# Mutating a minibinder against a BPL/LPL catalytic domain

The target, a BPL/LPL catalytic domain-containing protein from Oceanospirillaceae: MNSLTISGRSRIAKIKRNTPVEISAGLELEQTLLDQVLSGRVQCGYALWRSKQALVVPKSATNRSNFQAASDYCAEQGWPVVIRSTGGELTPQSEGFINLTMAIKCKKGQMSIRDSYRVICNAILGWLSDNGIQGECASIEGAFCDGDFNVVVGGQKLAGTAQRWKKITNPLARTDDRDMALLMHAVILCDGDLPAMWNISNRFYEKCQLNPFIVEGKHISLAQLMNKSGESFVLKSLDGLDAYLNRYIDKYI

The starting binder, 87 residues long: DFKERLEKLLKILKKRKKSPEYKKKYPYKSYSDRNLKNPDHRESAEEELEEQLLDWAEDEEDVDMFAEKYGIDLVIEVIEKLLEELE

Predicted complex (target, then binder):
């Protein structure tokens, strides 16, 4: 485990990658974190990572008759298409975005679905509040990955979130058949070219002979909110979020 | 065994769909109603549901969790599709 730290709070895993990685490596970090919970090695944890620019698509997208042409077009425009082996929605990734993965051991029925999404949403919202930014957990029409539980600032999506349950079956990790792992992921628009992001996403759908749906102006970056930009800002934001998460995660021990 | 479990869960869900108290308690919008414009949204939800039903979903509490997240109509549809595939 490269950056894995097991602290005096022994049941917490923390992973941080400051340098953009390939999408496959980032997904591997997510699985590594989940495996620590599923094995019983830790109670909870988080991973912070960035990726090289790519357009991540669900496996079902490969069934579209024009998929290869759409993929080739996006790659020519600097957005290589990466197929996710699981479900999910099209997700643009950029070196200016921060990926946050959280995994927490819990009991079946301990949290409603809404409560589970708020675990990761509240982590981001609390961090934003410490930086003088007021947001909310809400839906937003016309954004990519439109769900009920986005981090929204001024009617614009700053982060998208996802959650998934996994059953804990390892006898060394569970105490009964109700032990679950809650896996959560957020893509935080820290910096980057947002017009390029929504334009390439719409072009991918269009090339697949589908109606594009992403509306201009429905996204905002932290860089825009703070009048900042660039690599040093993203790294400072990663450090700040890491420091916040280090305190925040304690409530899930 | 798996087929019988799905048939039982489907029956429970269809009964709950008719309950006004269930709708008040879980007024979550259907994925199909909100996201008709996003072609990935429904397919992604269907794949996530199918994976979880196959992997670990066993009882009515599990499908209530899915109904809260995905909407009861989509859960019913996915279970019906799985049952058709088992025949």

The site centers on a target strand running from Gln163 to Lys167. Around it lie a loop containing Gly88 and Glu89, the basic residues Arg64 and Lys108, and the hydrophobic side chains of Ile113, Tyr205 and Phe213. The binder approaches mainly with helices 4 and 5 and the loop between them.

All structures here are predicted, and every effect on binding is inferred from those models rather than measured. Each round mutates the running best and is compared with it.

## Round 1: Glu68 to Leu

Glu68 to Leu is predicted to diminish binding. In helix 5, the glutamate rests against target Ile113 and hydrogen-bonds to its backbone. Leucine reaches further across the target, to Arg114 and Tyr117, but cannot make that bond, and binder Lys69 loses its hold on target Ile113 and the Gln163 side chain. Wider nonpolar contact seems a poor trade for a polar group here. The starting design remains the running best.

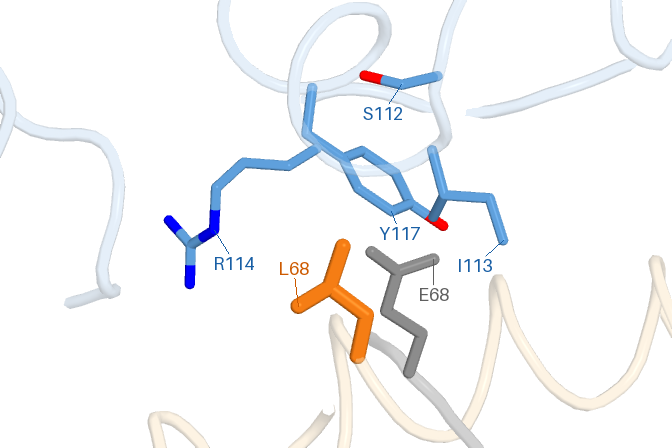
Glu68 to Leu beside target Ile113, Arg114 and Tyr117, with the old side chain gray, the new one orange and target residues blue. Dashes in these pictures mark polar contacts in a single prediction; the description keeps to bonds found in a majority of the models.

## Round 2: Glu43 to Leu, Trp56 to Ser, Asp59 to Glu, Glu61 to Leu

Predicted binding is far weaker with this set, and it is dropped. Trp56, in the connecting loop, lies against target Trp165, Lys167 and Met180, a surface that the small serine leaves uncovered. Salt bridges also vanish, from binder position 43 to target Arg64, from 59 to Lys108 and from 61 to Arg178. Any of these losses could contribute.

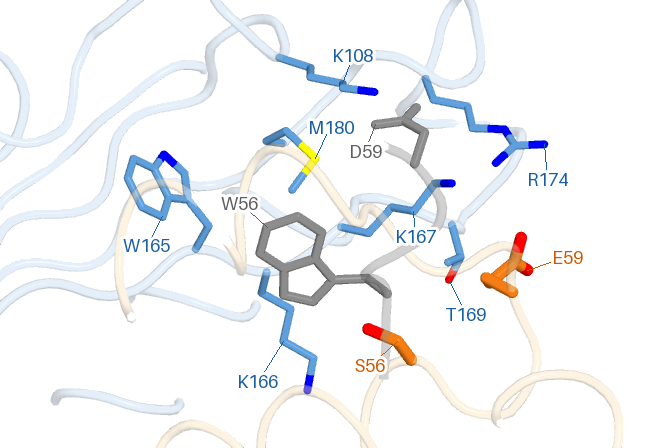
Trp56 to Ser and Asp59 to Glu near target Lys108, Trp165, Lys167 and Met180.

## Round 3: His41 to Tyr

His41 to Tyr leaves predicted binding about the same. The histidine, in helix 4, touches and hydrogen-bonds to target Glu89, whereas tyrosine only grazes Glu89 and Phe144. That hydrogen bond appears dispensable, but with nothing gained, His41 stays.

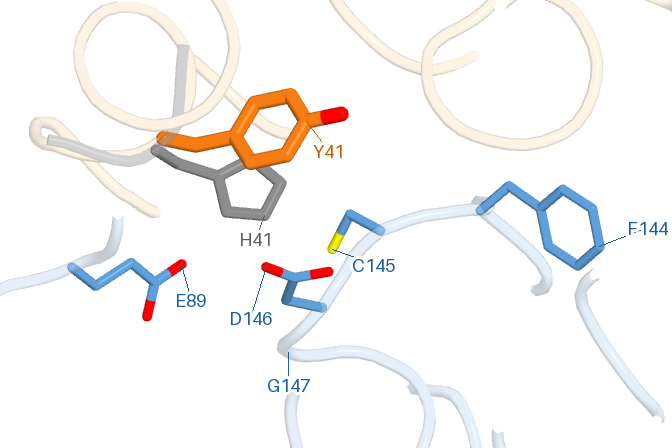
His41 to Tyr near target Glu89 and Phe144.

## Round 4: Glu68 to Gln

Glu68 to Gln makes no appreciable difference in silico and is not adopted. Glutamine keeps no steady contact with the target, so the lost bond to target Ile113 cannot by itself explain the leucine result. In this design, the position may simply tolerate a polar side chain better than a hydrophobic one.

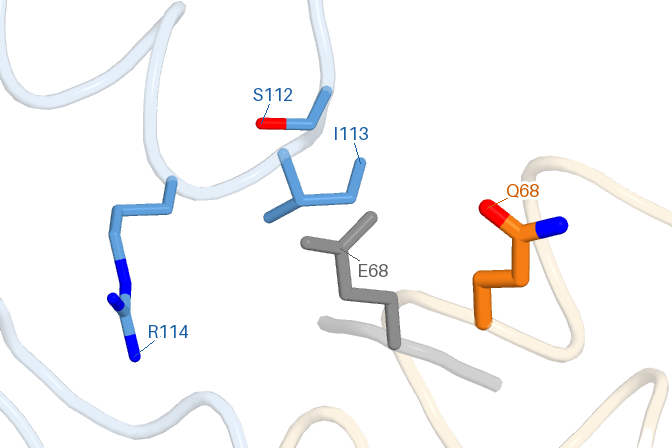
Glu68 to Gln beside target Ser112, Ile113 and Arg114.

## Round 5: Ser44 to Asp, Glu51 to Arg, Glu58 to His, Glu61 to Asp

This combination is expected to hurt badly and is discarded. No reliable binding arrangement emerges, so only the old contacts can guide interpretation. Ser44 hydrogen-bonds to the backbone of target Gly88, where aspartate may be too bulky or too near the acidic Glu89. Arginine at 51 reverses the charge facing target Arg164, and histidine at 58 removes the acid paired with target Lys167.

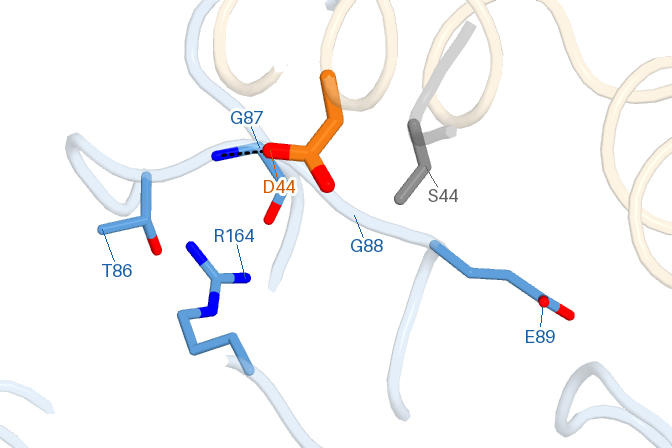
Ser44 to Asp beside target Gly87, Gly88 and Glu89.

## Round 6: Ser30 to Val, Ser32 to Gly, Glu48 to Asp, Glu60 to Asp

Together these mutations are predicted to boost binding, and they become the running best. Ser30, in a binder loop, has no steady partner, but valine settles against target Tyr117 and Phe149, aromatic rings that suit a nonpolar side chain. Asp48, like the glutamate before it, only brushes target Gly87 and Arg164, while positions 32 and 60 stay out of contact.

Elsewhere, binder Gln52 gains a hydrogen bond to the backbone of target Trp165, and His41 exchanges its bond to target Glu89 for contact with Phe213. Val30 is a plausible contributor, though its effect is not isolated.

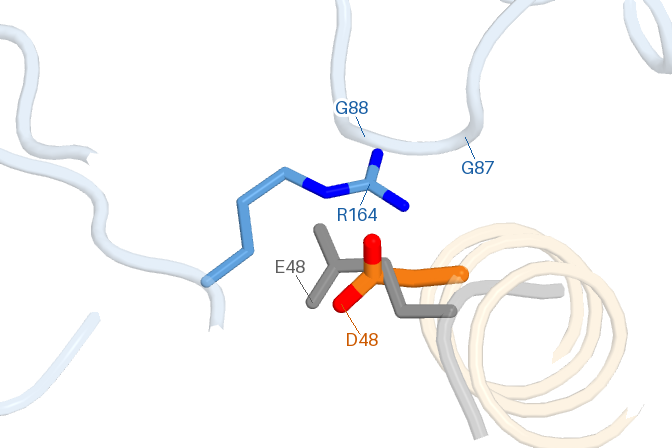
Glu48 to Asp near target Gly87, Gly88 and Arg164.

## Round 7: Glu47 to His

With Glu47 to His, predicted binding is essentially unchanged. This helix 4 position switches its hydrogen bond from the backbone of target Ser60 to that of Ser85, while binder Gln52 loses its bond to target Trp165. One polar partner apparently substitutes for another. Glu47 is retained.

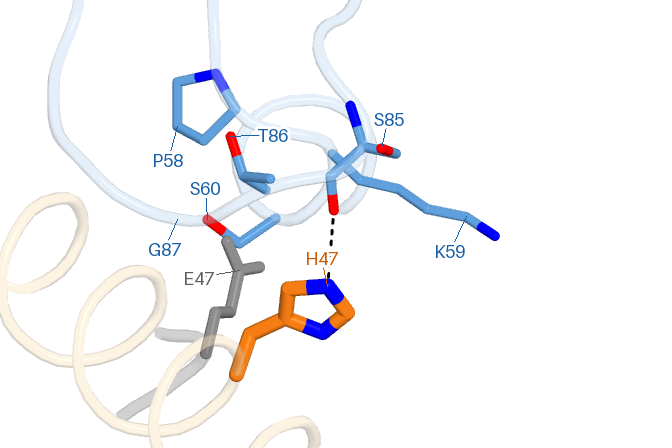
Glu47 to His near target Ser60 and Ser85.

## Round 8: His41 to Tyr

His41 to Tyr outperforms the running best in silico and is carried forward. Histidine in this background touches target Glu89 and Phe213; tyrosine sits against Glu89 alone, and binder Met65 gains contact with target Ile113. These contacts do not clearly explain the gain. One difference from round 3 is that the histidine no longer has a hydrogen bond to give up, which may be why the same mutation fares differently.

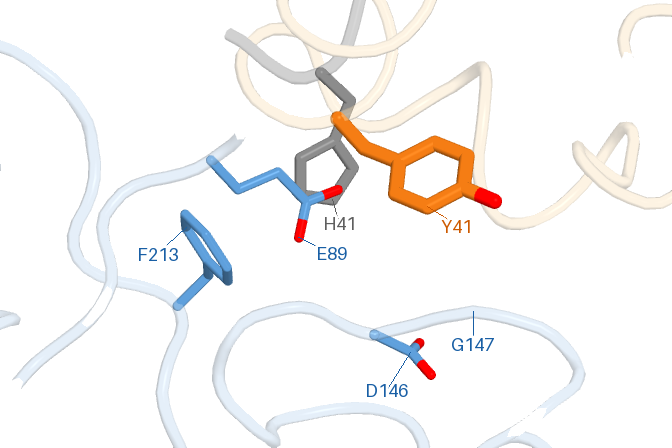
His41 to Tyr among target Glu89, Asp146 and Phe213.

## Round 9: Glu47 to Ser

Predicted binding is weaker with Glu47 to Ser, so the glutamate stays. It touches and hydrogen-bonds to target Ser60, whereas serine barely reaches Gly87. Since histidine is tolerated, the position probably needs enough length to reach a polar partner more than it needs a negative charge.

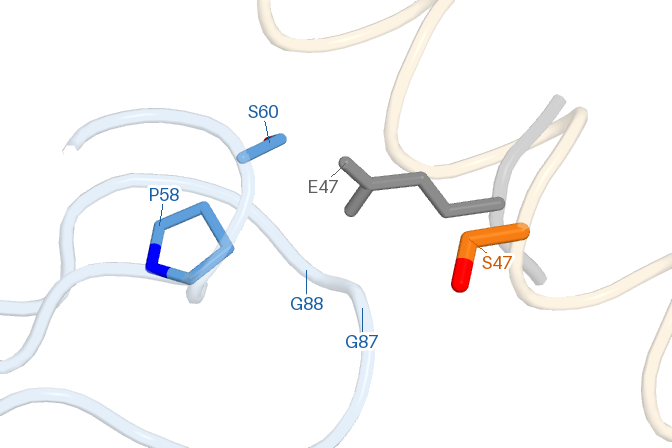
Glu47 to Ser near target Ser60 and Gly87.

## Round 10: Arg34 to His, Asn35 to Phe, Glu51 to Ala, Asp55 to Glu

This set is expected neither to help nor to hurt, and it is not kept. In helix 3, His34 skims target Asp146 and Asp148, where Arg34 by now has no steady contact, and Phe35 adds target Glu89 to the Asp146 contact made by asparagine. In helix 4, Glu55 preserves the salt bridge to target Lys166 and the hydrogen bond to the Lys167 backbone. Ala51 gives up the salt bridge to target Arg164, which is either dispensable or offset by the other changes.

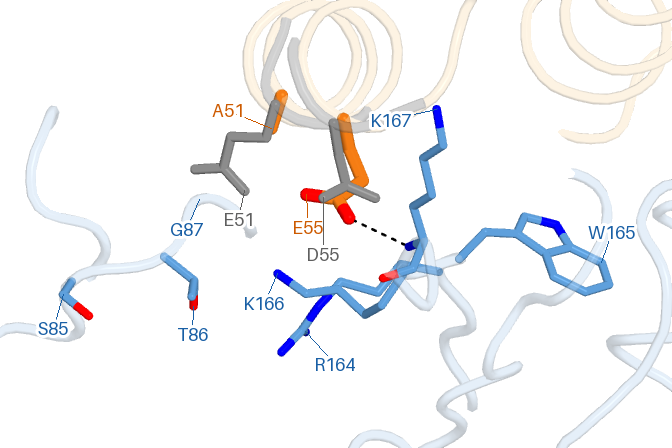
Asp55 to Glu and Glu51 to Ala along target Arg164 to Lys167.

## Round 11: Asp40 to Pro, Glu43 to Leu, Glu51 to Ala, Glu61 to Tyr

The variant underperforms by a wide margin in silico and is set aside. Asp40 and Glu43, in helix 4, both form salt bridges with target Arg64. Proline instead touches target Leu210, and leucine lies against Arg64 without balancing its charge. Ala51 and Tyr61 find no steady partner.

The binder shifts, and its positions 48, 51 and 58 lose their salt bridges to target Arg164 and Lys167. Removing so much negative charge from a basic surface is a likely cause.

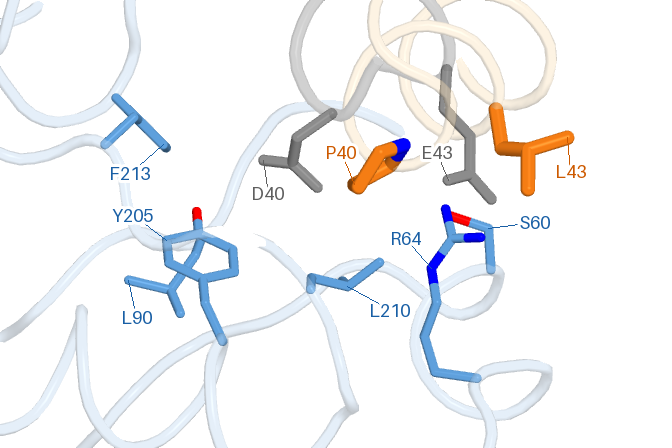
Asp40 to Pro and Glu43 to Leu near target Arg64, Tyr205 and Leu210.

## Round 12: Asp40 to Ala, Tyr41 to Phe, Trp56 to Asp, Glu61 to Ile

These mutations are predicted to diminish binding sharply, and none is kept. Phe41 still lies against target Glu89, and Ile61 touches target Lys108. However, Ala40 loses the salt bridge to target Arg64, and Asp56 abandons the tryptophan's contacts with target Lys108, Trp165 and Met180. The binder shifts and its salt bridges to target Arg164 break. As in round 2, a large predicted loss accompanies removal of Trp56, though again among other changes.

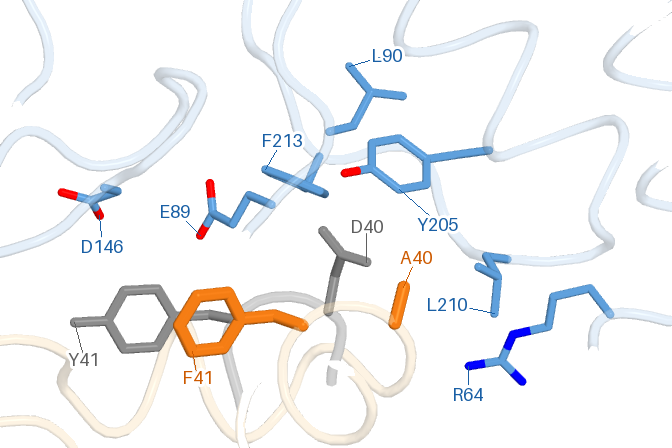
Asp40 to Ala and Tyr41 to Phe near target Arg64, Glu89 and Tyr205.

## Round 13: Arg34 to Asn, Glu47 to Arg, Met65 to Ala, Glu68 to Asp

Predicted binding falls steeply, leaving the running best unchanged. By this stage Glu68 hydrogen-bonds to the backbone of target Ile113 and Arg114 and forms a salt bridge with Arg114. The shorter aspartate keeps only the salt bridge. Ala65 touches target Ile113, Arg114 and Tyr117 but loses the methionine's reach to Trp165. Arg47 forfeits the bond to target Ser60, and Asn34 makes only glancing contacts. The binder also moves, taking Val30 off its aromatic partners, so the damage may be spread widely.

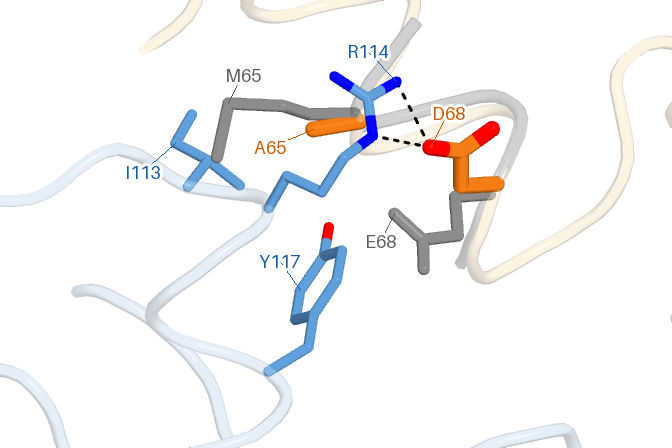
Glu68 to Asp and Met65 to Ala beside target Ile113, Arg114 and Tyr117, with the old binder overlaid on the new pose.

## Round 14: Asn35 to Gln, Glu51 to Lys, Gln52 to Arg, Glu68 to Asp

This group is expected to hurt considerably and is rejected. Gln35 gains a hydrogen bond to target Glu89, but Lys51 loses the salt bridge to target Arg164, Arg52 loses the bond to the Trp165 backbone, and Asp68 again lacks the glutamate's backbone bonds. Binder Asp48 also parts from Arg164. Added positive charge near that arginine plausibly works against the interface.

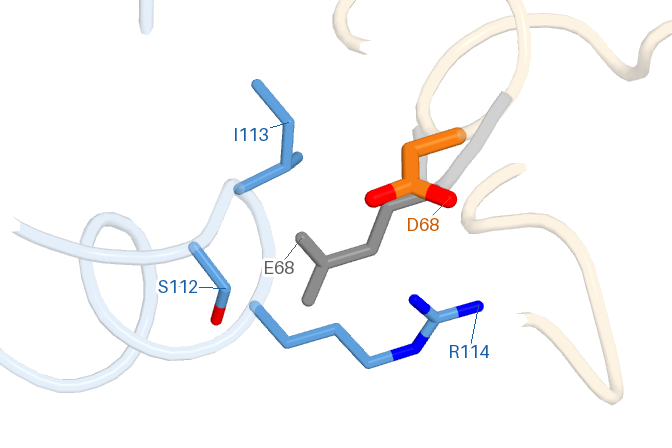
Glu68 to Asp beside target Ser112, Ile113 and Arg114.

## Round 15: Gln52 to Arg

On its own, Gln52 to Arg makes predicted binding much weaker. The glutamine, in helix 4, hydrogen-bonds to the backbone of target Trp165; arginine instead brings a positive charge close to target Arg164. Binder Asp48 loses its salt bridge to Arg164, and Asp55 its bond to the target Lys167 backbone. Repulsion probably unsettles this stretch, and this mutation could account for much of the loss in round 14. Gln52 stays.

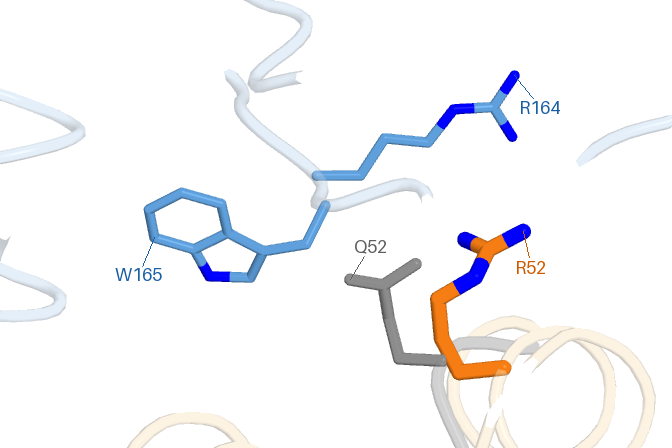
Gln52 to Arg beside target Arg164 and Trp165.

## Round 16: Val30 to Ser, Lys37 to Ser, Asp48 to Glu, Ile72 to Leu

In silico this variant underperforms severely, and it is not carried forward. Ser30 loses the valine's contact with target Tyr117 and Phe149, and Glu48, although still acidic, loses the salt bridge to target Arg164. Ser37 only grazes target Phe213, and position 72 remains out of contact. The binder shifts, breaking the bonds from its Glu68 and Lys69 to the target backbone. The result supports a role for Val30, Asp48 or both, without separating them.

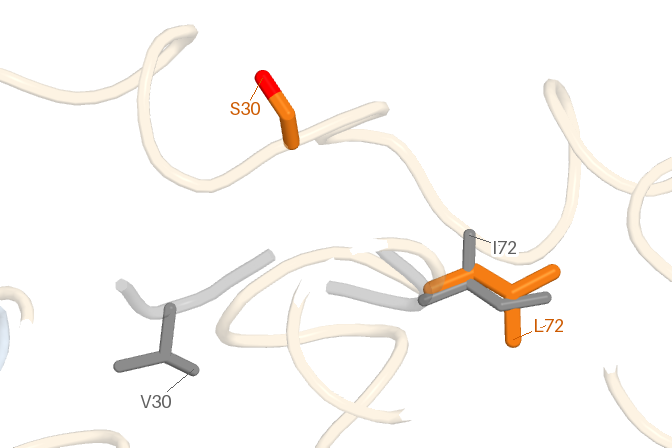
Val30 to Ser and Ile72 to Leu, with the old binder overlaid on the new pose and no target residue near enough to draw.

## Round 17: Phe66 to Ile

Phe66 to Ile is predicted to diminish binding, although neither side chain in this helix 5 position steadily touches the target. Binder Tyr28 and Lys29 gain contacts with target Asp148, while Glu43 loses its salt bridge to target Arg64 and Asp40 leaves Tyr205. The effect is presumably indirect, with the aromatic ring helping to hold the binder's helices in place. Phe66 is retained.

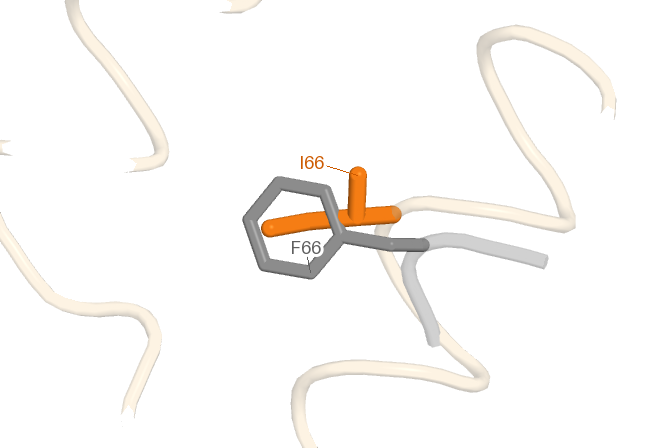
Phe66 to Ile, with no target residue near enough to draw.

## The final design

The best design overall is the one from round 8: DFKERLEKLLKILKKRKKSPEYKKKYPYKVYGDRNLKNPDYRESAEEDLEEQLLDWAEDDEDVDMFAEKYGIDLVIEVIEKLLEELE

It carries Ser30 to Val, Ser32 to Gly, His41 to Tyr, Glu48 to Asp and Glu60 to Asp. Its predicted binding is far stronger than that of the starting design, and its interface is modelled with confidence.

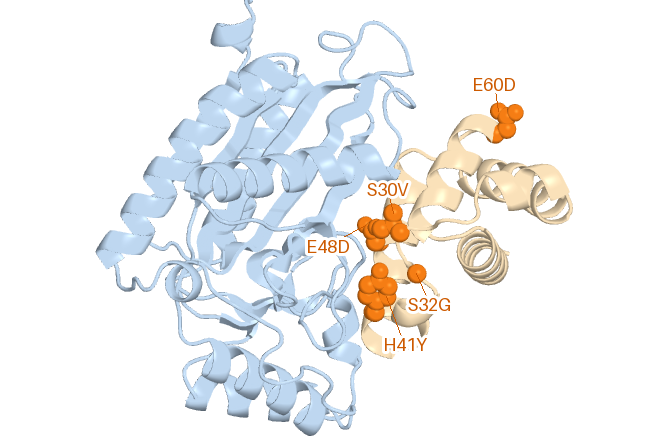
The whole final complex, with the target pale blue, the binder pale orange and the side chains that differ from the start as orange spheres.

## What this target wants from a binder

The predictions favor an acidic binder face over the target's basic residues. Binder Asp40 and Glu43 pair with Arg64, Asp48 and Glu51 with Arg164, Asp55 with Lys166, Glu58 with Lys167, and Asp62 with Lys108. There is some latitude, since one variant with Ala51 and Glu55 holds level.

They also favor polar side chains that reach their partners: binder Ser44 to the backbone of target Gly88, Gln52 to that of Trp165, Glu68 to that of Ile113 and Arg114, and Lys69 to Gln163. Binder position 47 accepts glutamate or histidine.

The favored hydrophobic contacts are binder Val30 on target Tyr117 and Phe149, Trp56 on Trp165 and Met180, and Met65 on Ile113 and Trp165, although none is tested singly. Tyrosine is preferred at binder position 41 once the round 6 mutations are present.

Single mutations argue against arginine at binder position 52, serine at 47, leucine at 68 and isoleucine at 66. The combined mutations further suggest avoiding positive charge near target Arg164, removal of the acids facing target Arg64, and small residues in place of binder Trp56.